# Shaping a minibinder against a Pseudomonas integrase

Target sequence, an integrase from Pseudomonas or possibly one domain of it: MALVGRRDGRNFDYGRQLSYAGPQALKDMFGGGHYGTVRAHCDRWLVFVKWCRSEEGPGVNDTRKIERQVLTNYVAHLRCLVERGGLAISTAQNRLSSVNRTIAVLPQPQLLADL

Starting minibinder, 94 residues: MTRDERRFYRLARRIVRQLPPSDQRLARELASSSSPDEDGLFDIYNAIIFVVMYRGLPRAWPKRSDLDELRRIFVDALRRRRRRRRRRRARRRA

Predicted structure:
């Protein structure tokens, strides 16, 4: 009895957990080096992950469950912060940019990358 | 500049011209703040998507087909960059 490639039933290169999968995908995208840029993207991704777990978030921690509505709600959250003076608009854009870059390189249904 | 990049910039200009004037200025400001480590195409794409999403208009306009094509080129560019980096890493090991 030999089992090959059956763990979790899917091959998501980086696993399902958002806090692990995102940083791994970002590191792979830059191919080593670019440490400051990779760290900046990872930091912004982890801010998104923290929101996902928060009271205001969707309770999502699985890469397969980042549907379009999750991203739409995240943008609404960022907009609210900007409108209330709690976040510069350029910071909000950078956060979304890092999320978009990460999702584009994660193994995922095509619909999740369609913003 | 490649054919896809030229098409990307044509689409980007078309989309931006359809925005209200204040949103056109915002998109240009956000796109012009590129990091030297990043491709300007990536910064332009993300500036446009942010402005569109910030207005809450994913269904309203610009034309959905234009946004889909912009996104396709963006994703393809990222995936090409990842492939090139993987090939470079493989050559260094050889």

The site is mostly helical. In the starting model, the binder's helices 2 and 3 lie against a target surface that runs from nonpolar V75, I89 and L96 to polar S97, N100 and R101. The binder's arginine-rich helix 4 reaches target D28, M29 and V105, as well as the target's C-terminal tail.

All structures and binding effects here are computed and would need confirming by experiment. Each mutant is made from, and compared with, the working design, meaning the best one so far.

## The start of helix 3 and the patch around target M29

The first mutant, E38V with R79N, seems to disfavor complex formation in the prediction, so the starting sequence remains the working design. Binder E38 has a hydrogen bond to target H41 and a salt bridge to target R101, while binder R79 bonds to the backbone of target A104. Neither new residue keeps a steady contact, and the binder shifts. Either loss could be responsible.

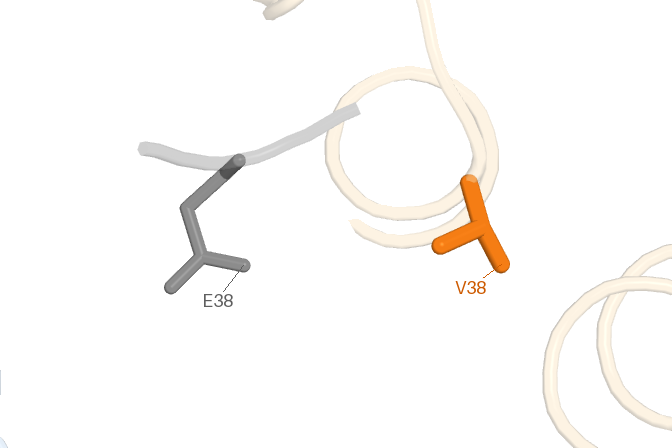
E38V, with the old binder laid onto the new pose, the old side chain gray and the new one orange; target residues, blue in close-ups, are too distant to appear here. Only one of the repeated predictions is pictured each time, with dashes for its possible hydrogen bonds; some don't hold up in repeat predictions, and the text doesn't count them.

D37E with A47N is predicted to make a poorer binder than the working design. Binder D37 hydrogen-bonds to target T37, and binder A47 just grazes target Q93. The mutant cannot be placed reliably on the target, so its contacts offer no explanation, and it is set aside.

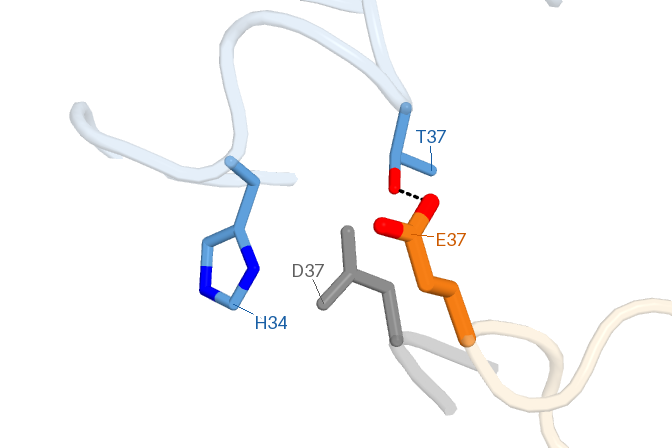
D37E, shown with target H34 and T37.

Modelled binding by the M53L and R82M mutant surpasses that of the working design. Leucine at 53 keeps the contact with target V75, adds target L115, and gains a backbone hydrogen bond to target R79. Methionine at 82 gives up arginine's hydrogen bond to the target V105 backbone, but rests against target F12 and V105 as well as D28 and M29. Better nonpolar packing is a plausible reason, though the credit cannot be divided. Both replacements carry forward.

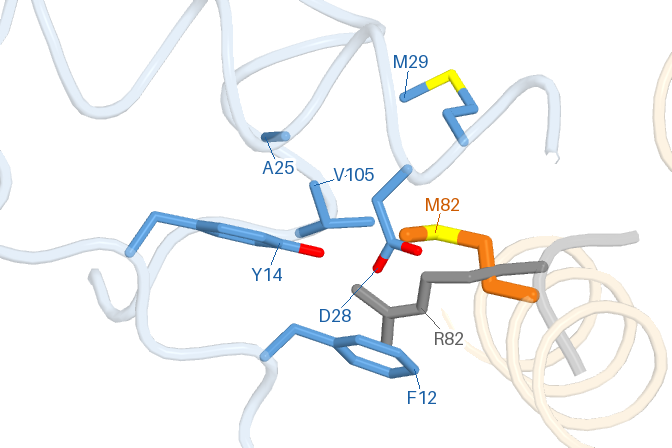
R82M among target F12, Y14, A25, D28, M29 and V105.

## The target's tail and its nonpolar helical face

With D43H, D68E and R71P together, predicted affinity goes down sharply. Binder D43 and D68 only brush target R101 and L112, respectively, while binder R71 lies against target L111. No dependable binding arrangement emerges for the mutant. Proline is a natural suspect because it interrupts a helix's backbone hydrogen bonds, but it is not tested alone.

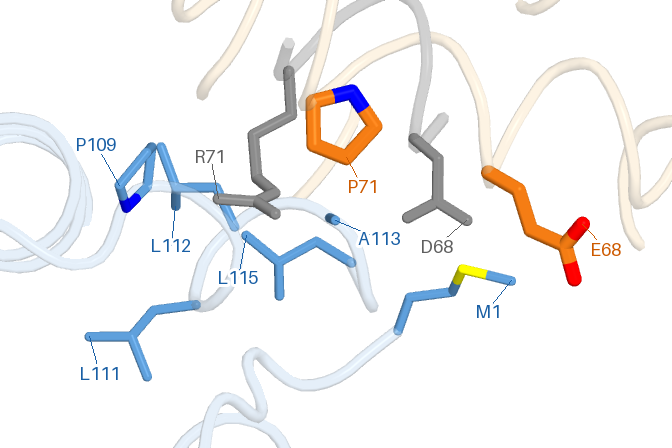
R71P and D68E, with target residues including L111, L112, A113 and L115.

After F50V, the binder is expected to hold the target far more loosely than the working design does. The ring of binder F50 spans target I89, A92, Q93 and L96, and with valine the model finds no convincing fit. This replacement comes alone, so the loss belongs to position 50. Valine is also nonpolar, but probably too short to cover that surface.

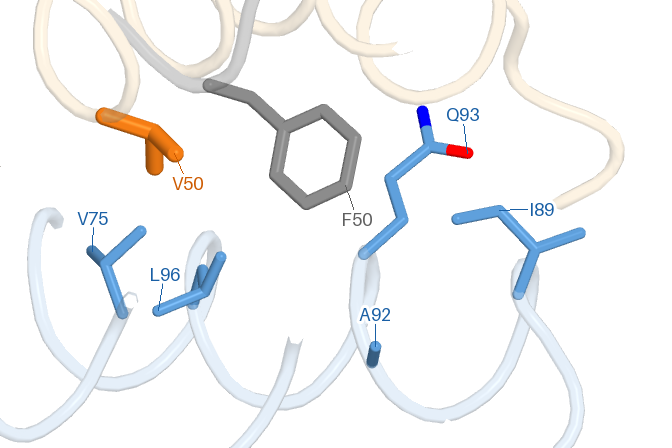
F50V, with target V75, I89, A92, Q93 and L96.

In the model, V75L appears to disfavor complex formation, and valine stays. Binder V75 sits against target A104, whereas leucine only skims target A104, P109 and L112. Nearby, binder R79 loses its hydrogen bond to the target A104 backbone and its packing against target F12 and V105. The longer side chain may disturb how this stretch of helix 4 settles.

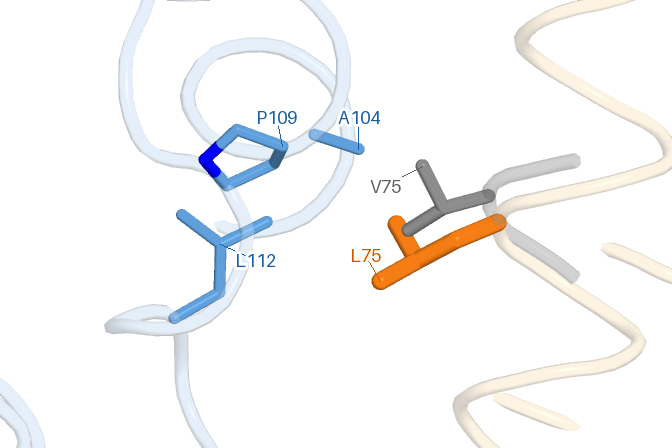
V75L beside target A104, P109 and L112.

## Hydrogen bonds to the target's backbone and polar side chains

A47V, L70I and R85N together make a better binder by the prediction, and all three join the working design. Binder V47 lightly touches target Q93, and position 70 has no steady contact before or after. Asparagine at 85 keeps arginine's hydrogen bond to the target M29 backbone and adds one to the D28 backbone, while binder R81 takes over the contact with target F30. A short amide suits exposed backbone, although the other replacements may contribute.

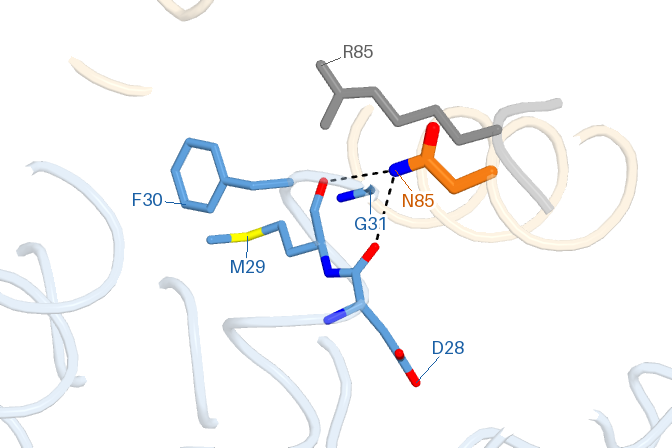
R85N alongside target D28, M29, F30 and G31.

For N46Q with M82E, computed binding trails far behind that of the working design. Binder N46 hydrogen-bonds to target S97 and N100, and binder M82 covers the patch around target M29. The mutant's placement is uncertain. Glutamine may be too long for those bonds, and glutamate would bring a negative charge to a largely nonpolar patch beside target D28.

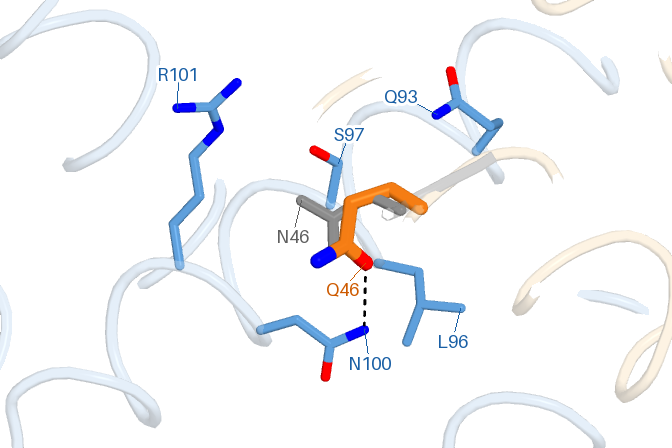
N46Q, with target Q93, L96, S97, N100 and R101.

With N46S alone, predicted affinity stays about the same. Serine keeps the hydrogen bond and packing with target S97 but loses the bond to target N100, which suggests that bond is dispensable. The working design retains asparagine.

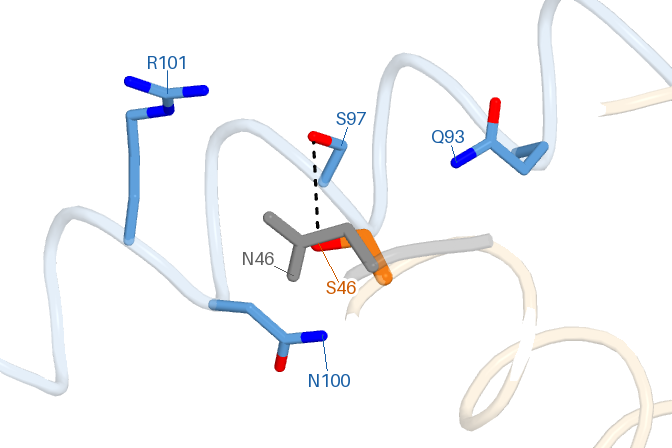
N46S, with target Q93, S97, N100 and R101.

After N46H and R71P, the modelled grip on the target is much looser. In the working design, binder N46 bonds to target S97 and N100, while binder R71 now bonds to the target L112 backbone and leans on target L115. The mutant has no trustworthy docked structure. Histidine may crowd a spot where asparagine and serine fit, or proline may distort helix 4.

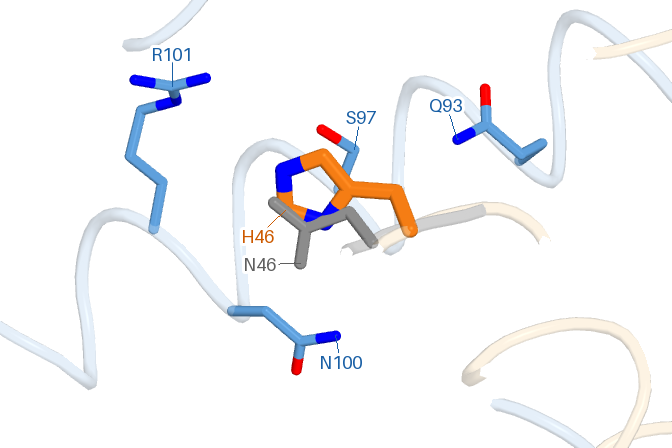
N46H near target Q93, S97, N100 and R101.

## Around target I89 and D28

Y54D is predicted to strongly disfavor complex formation. Binder Y54 lies across target V75, R79 and I89, and its backbone hydrogen-bonds to target R79. With aspartate, the model cannot settle on a complex. The likely cost is trading a broad aromatic surface for a small charged group that prefers water.

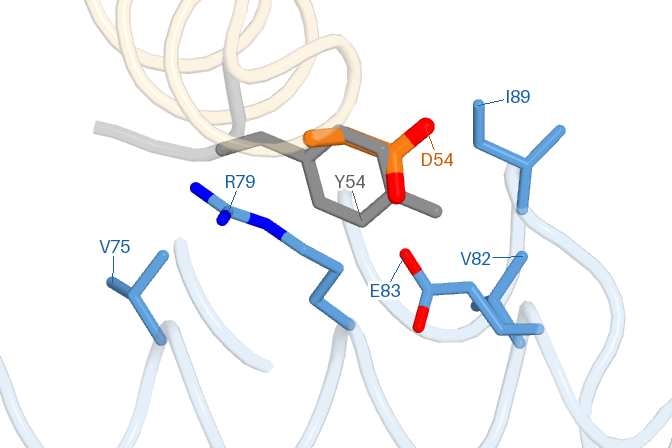
Y54D among target V75, R79, V82, E83 and I89.

L26Y, N85T and R89H yield a far poorer binder in the calculation. They alter binder L26's packing against target I89, binder N85's bonds to the target backbone, and binder R89's salt bridge with target D28. Tyrosine could be too bulky or threonine poorly placed for those bonds, but the mutant has no reliable structure and the causes cannot be separated.

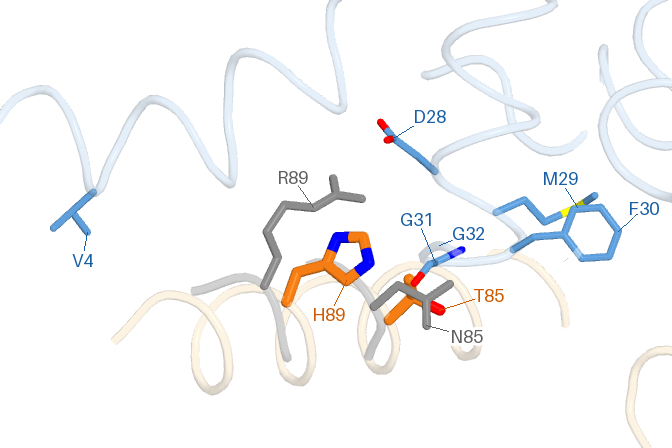
N85T and R89H, with target residues including D28, M29, F30 and G31.

## Facing target L115, V75 and R101

Predicted binding by the D68L mutant exceeds that of the working design, and the replacement is kept. Aspartate at 68 has no steady contact, and leucine only grazes target L115, so packing explains little. In the starting model, binder D68 lies near target D114, which hints that removing a negative charge beside the tail may help.

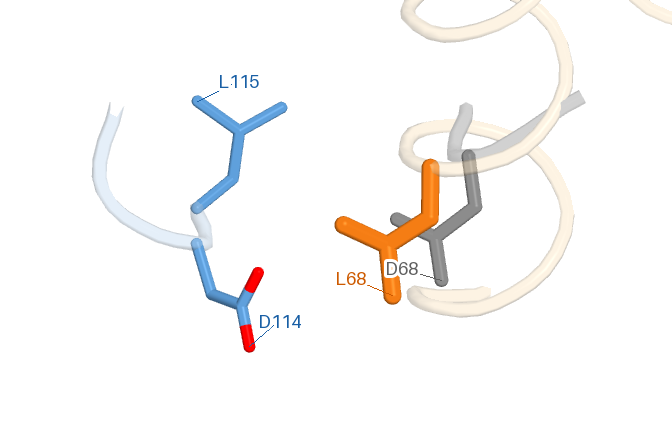
D68L near target D114 and L115.

With Y45F and L53D, computed affinity falls steeply. Binder position 45 loses only a faint contact with target N100. Aspartate at 53 still lies against target V75, placing a charge on a nonpolar surface, which makes it the likelier cause. Elsewhere, binder F74 loses contact with target R101, and binder R79 loses a hydrogen bond to the target L106 backbone.

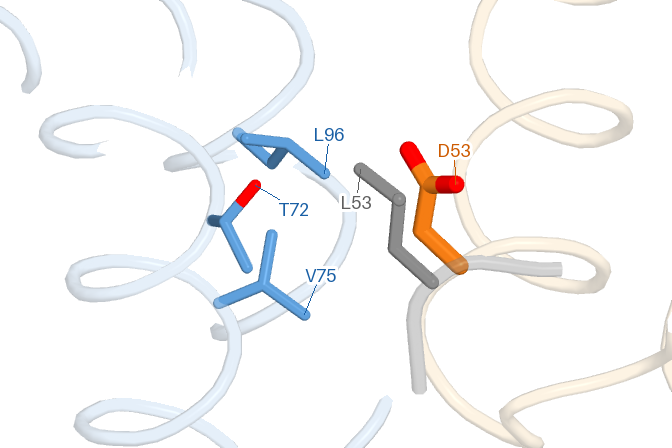
L53D, with target T72, V75 and L96.

After D39L, the binder is expected to hold on about as tightly as the working design does. Binder D39 brushes target R101, and leucine makes similarly light contact with target M29 and R101. The position seems too peripheral for this change to matter, and aspartate stays.

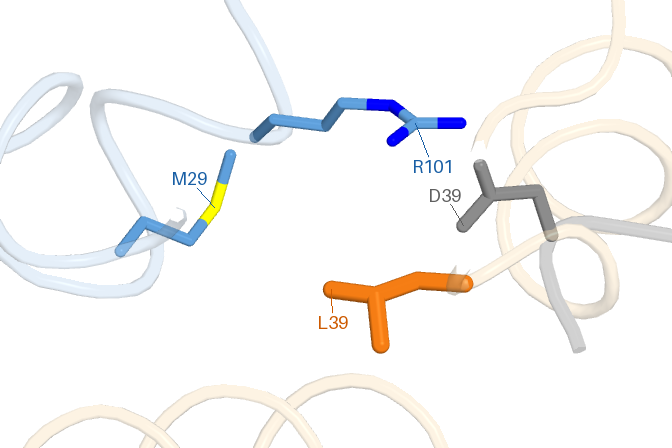
D39L beside target M29 and R101.

S34V, L78I and R89G seem to leave modelled complex formation unaffected, and none is adopted. Binder position 34 has no steady contact either way. Isoleucine at 78 meets target A104 in place of M29 and R101, and glycine at 89 gives up the salt bridge to target D28. That bridge appears optional, though other changes, such as binder L53 regaining target L115, could offset its loss.

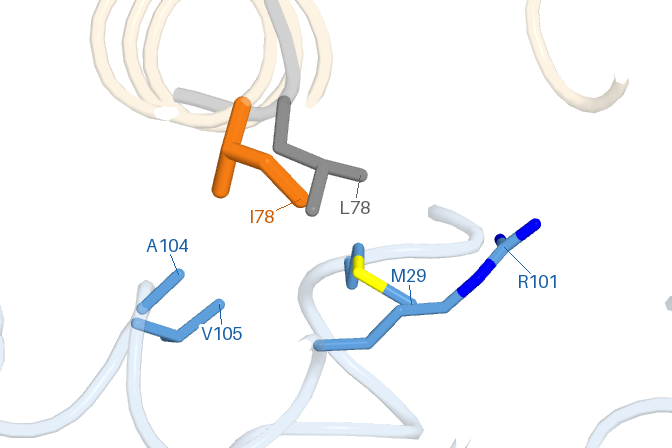
L78I, with target M29, R101, A104 and V105.

## The whole interface

The best design carries A47V, M53L, D68L, L70I, R82M and N85 in place of R85. It is predicted to bind far better than the start, and its interface is modelled with confidence.

Final sequence: MTRDERRFYRLARRIVRQLPPSDQRLARELASSSSPDEDGLFDIYNVIIFVVLYRGLPRAWPKRSDLLEIRRIFVDALRRRMRRNRRRRARRRA

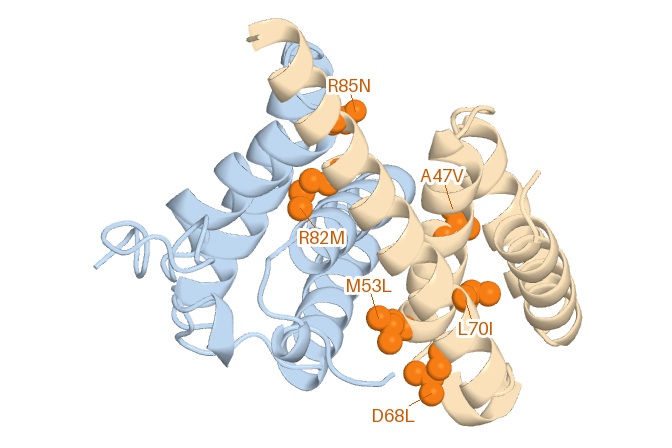
The final complex, with the target pale blue, the binder pale orange, and side chains that differ from the start as orange spheres.

The predictions most clearly favor large aromatic side chains at binder positions 50 and 54, covering the surface around target I89. Shrinking the first to valine or turning the second into aspartate is very costly. They also favor nonpolar side chains at binder 53, against target V75, and binder 82, against target M29 and V105, although that evidence comes from combined replacements. At binder 68, leucine is preferred to aspartate.

Among the polar contacts, the models accept a small hydrogen-bonding residue at binder 46, either asparagine or serine, facing target S97. Asparagine at binder 85, bonded to the target backbone, is part of a favored combination. The predictions argue against leucine in place of valine at binder 75 and, less directly, against larger residues at 46, acidic residues at 53 or 82, and proline within helix 4.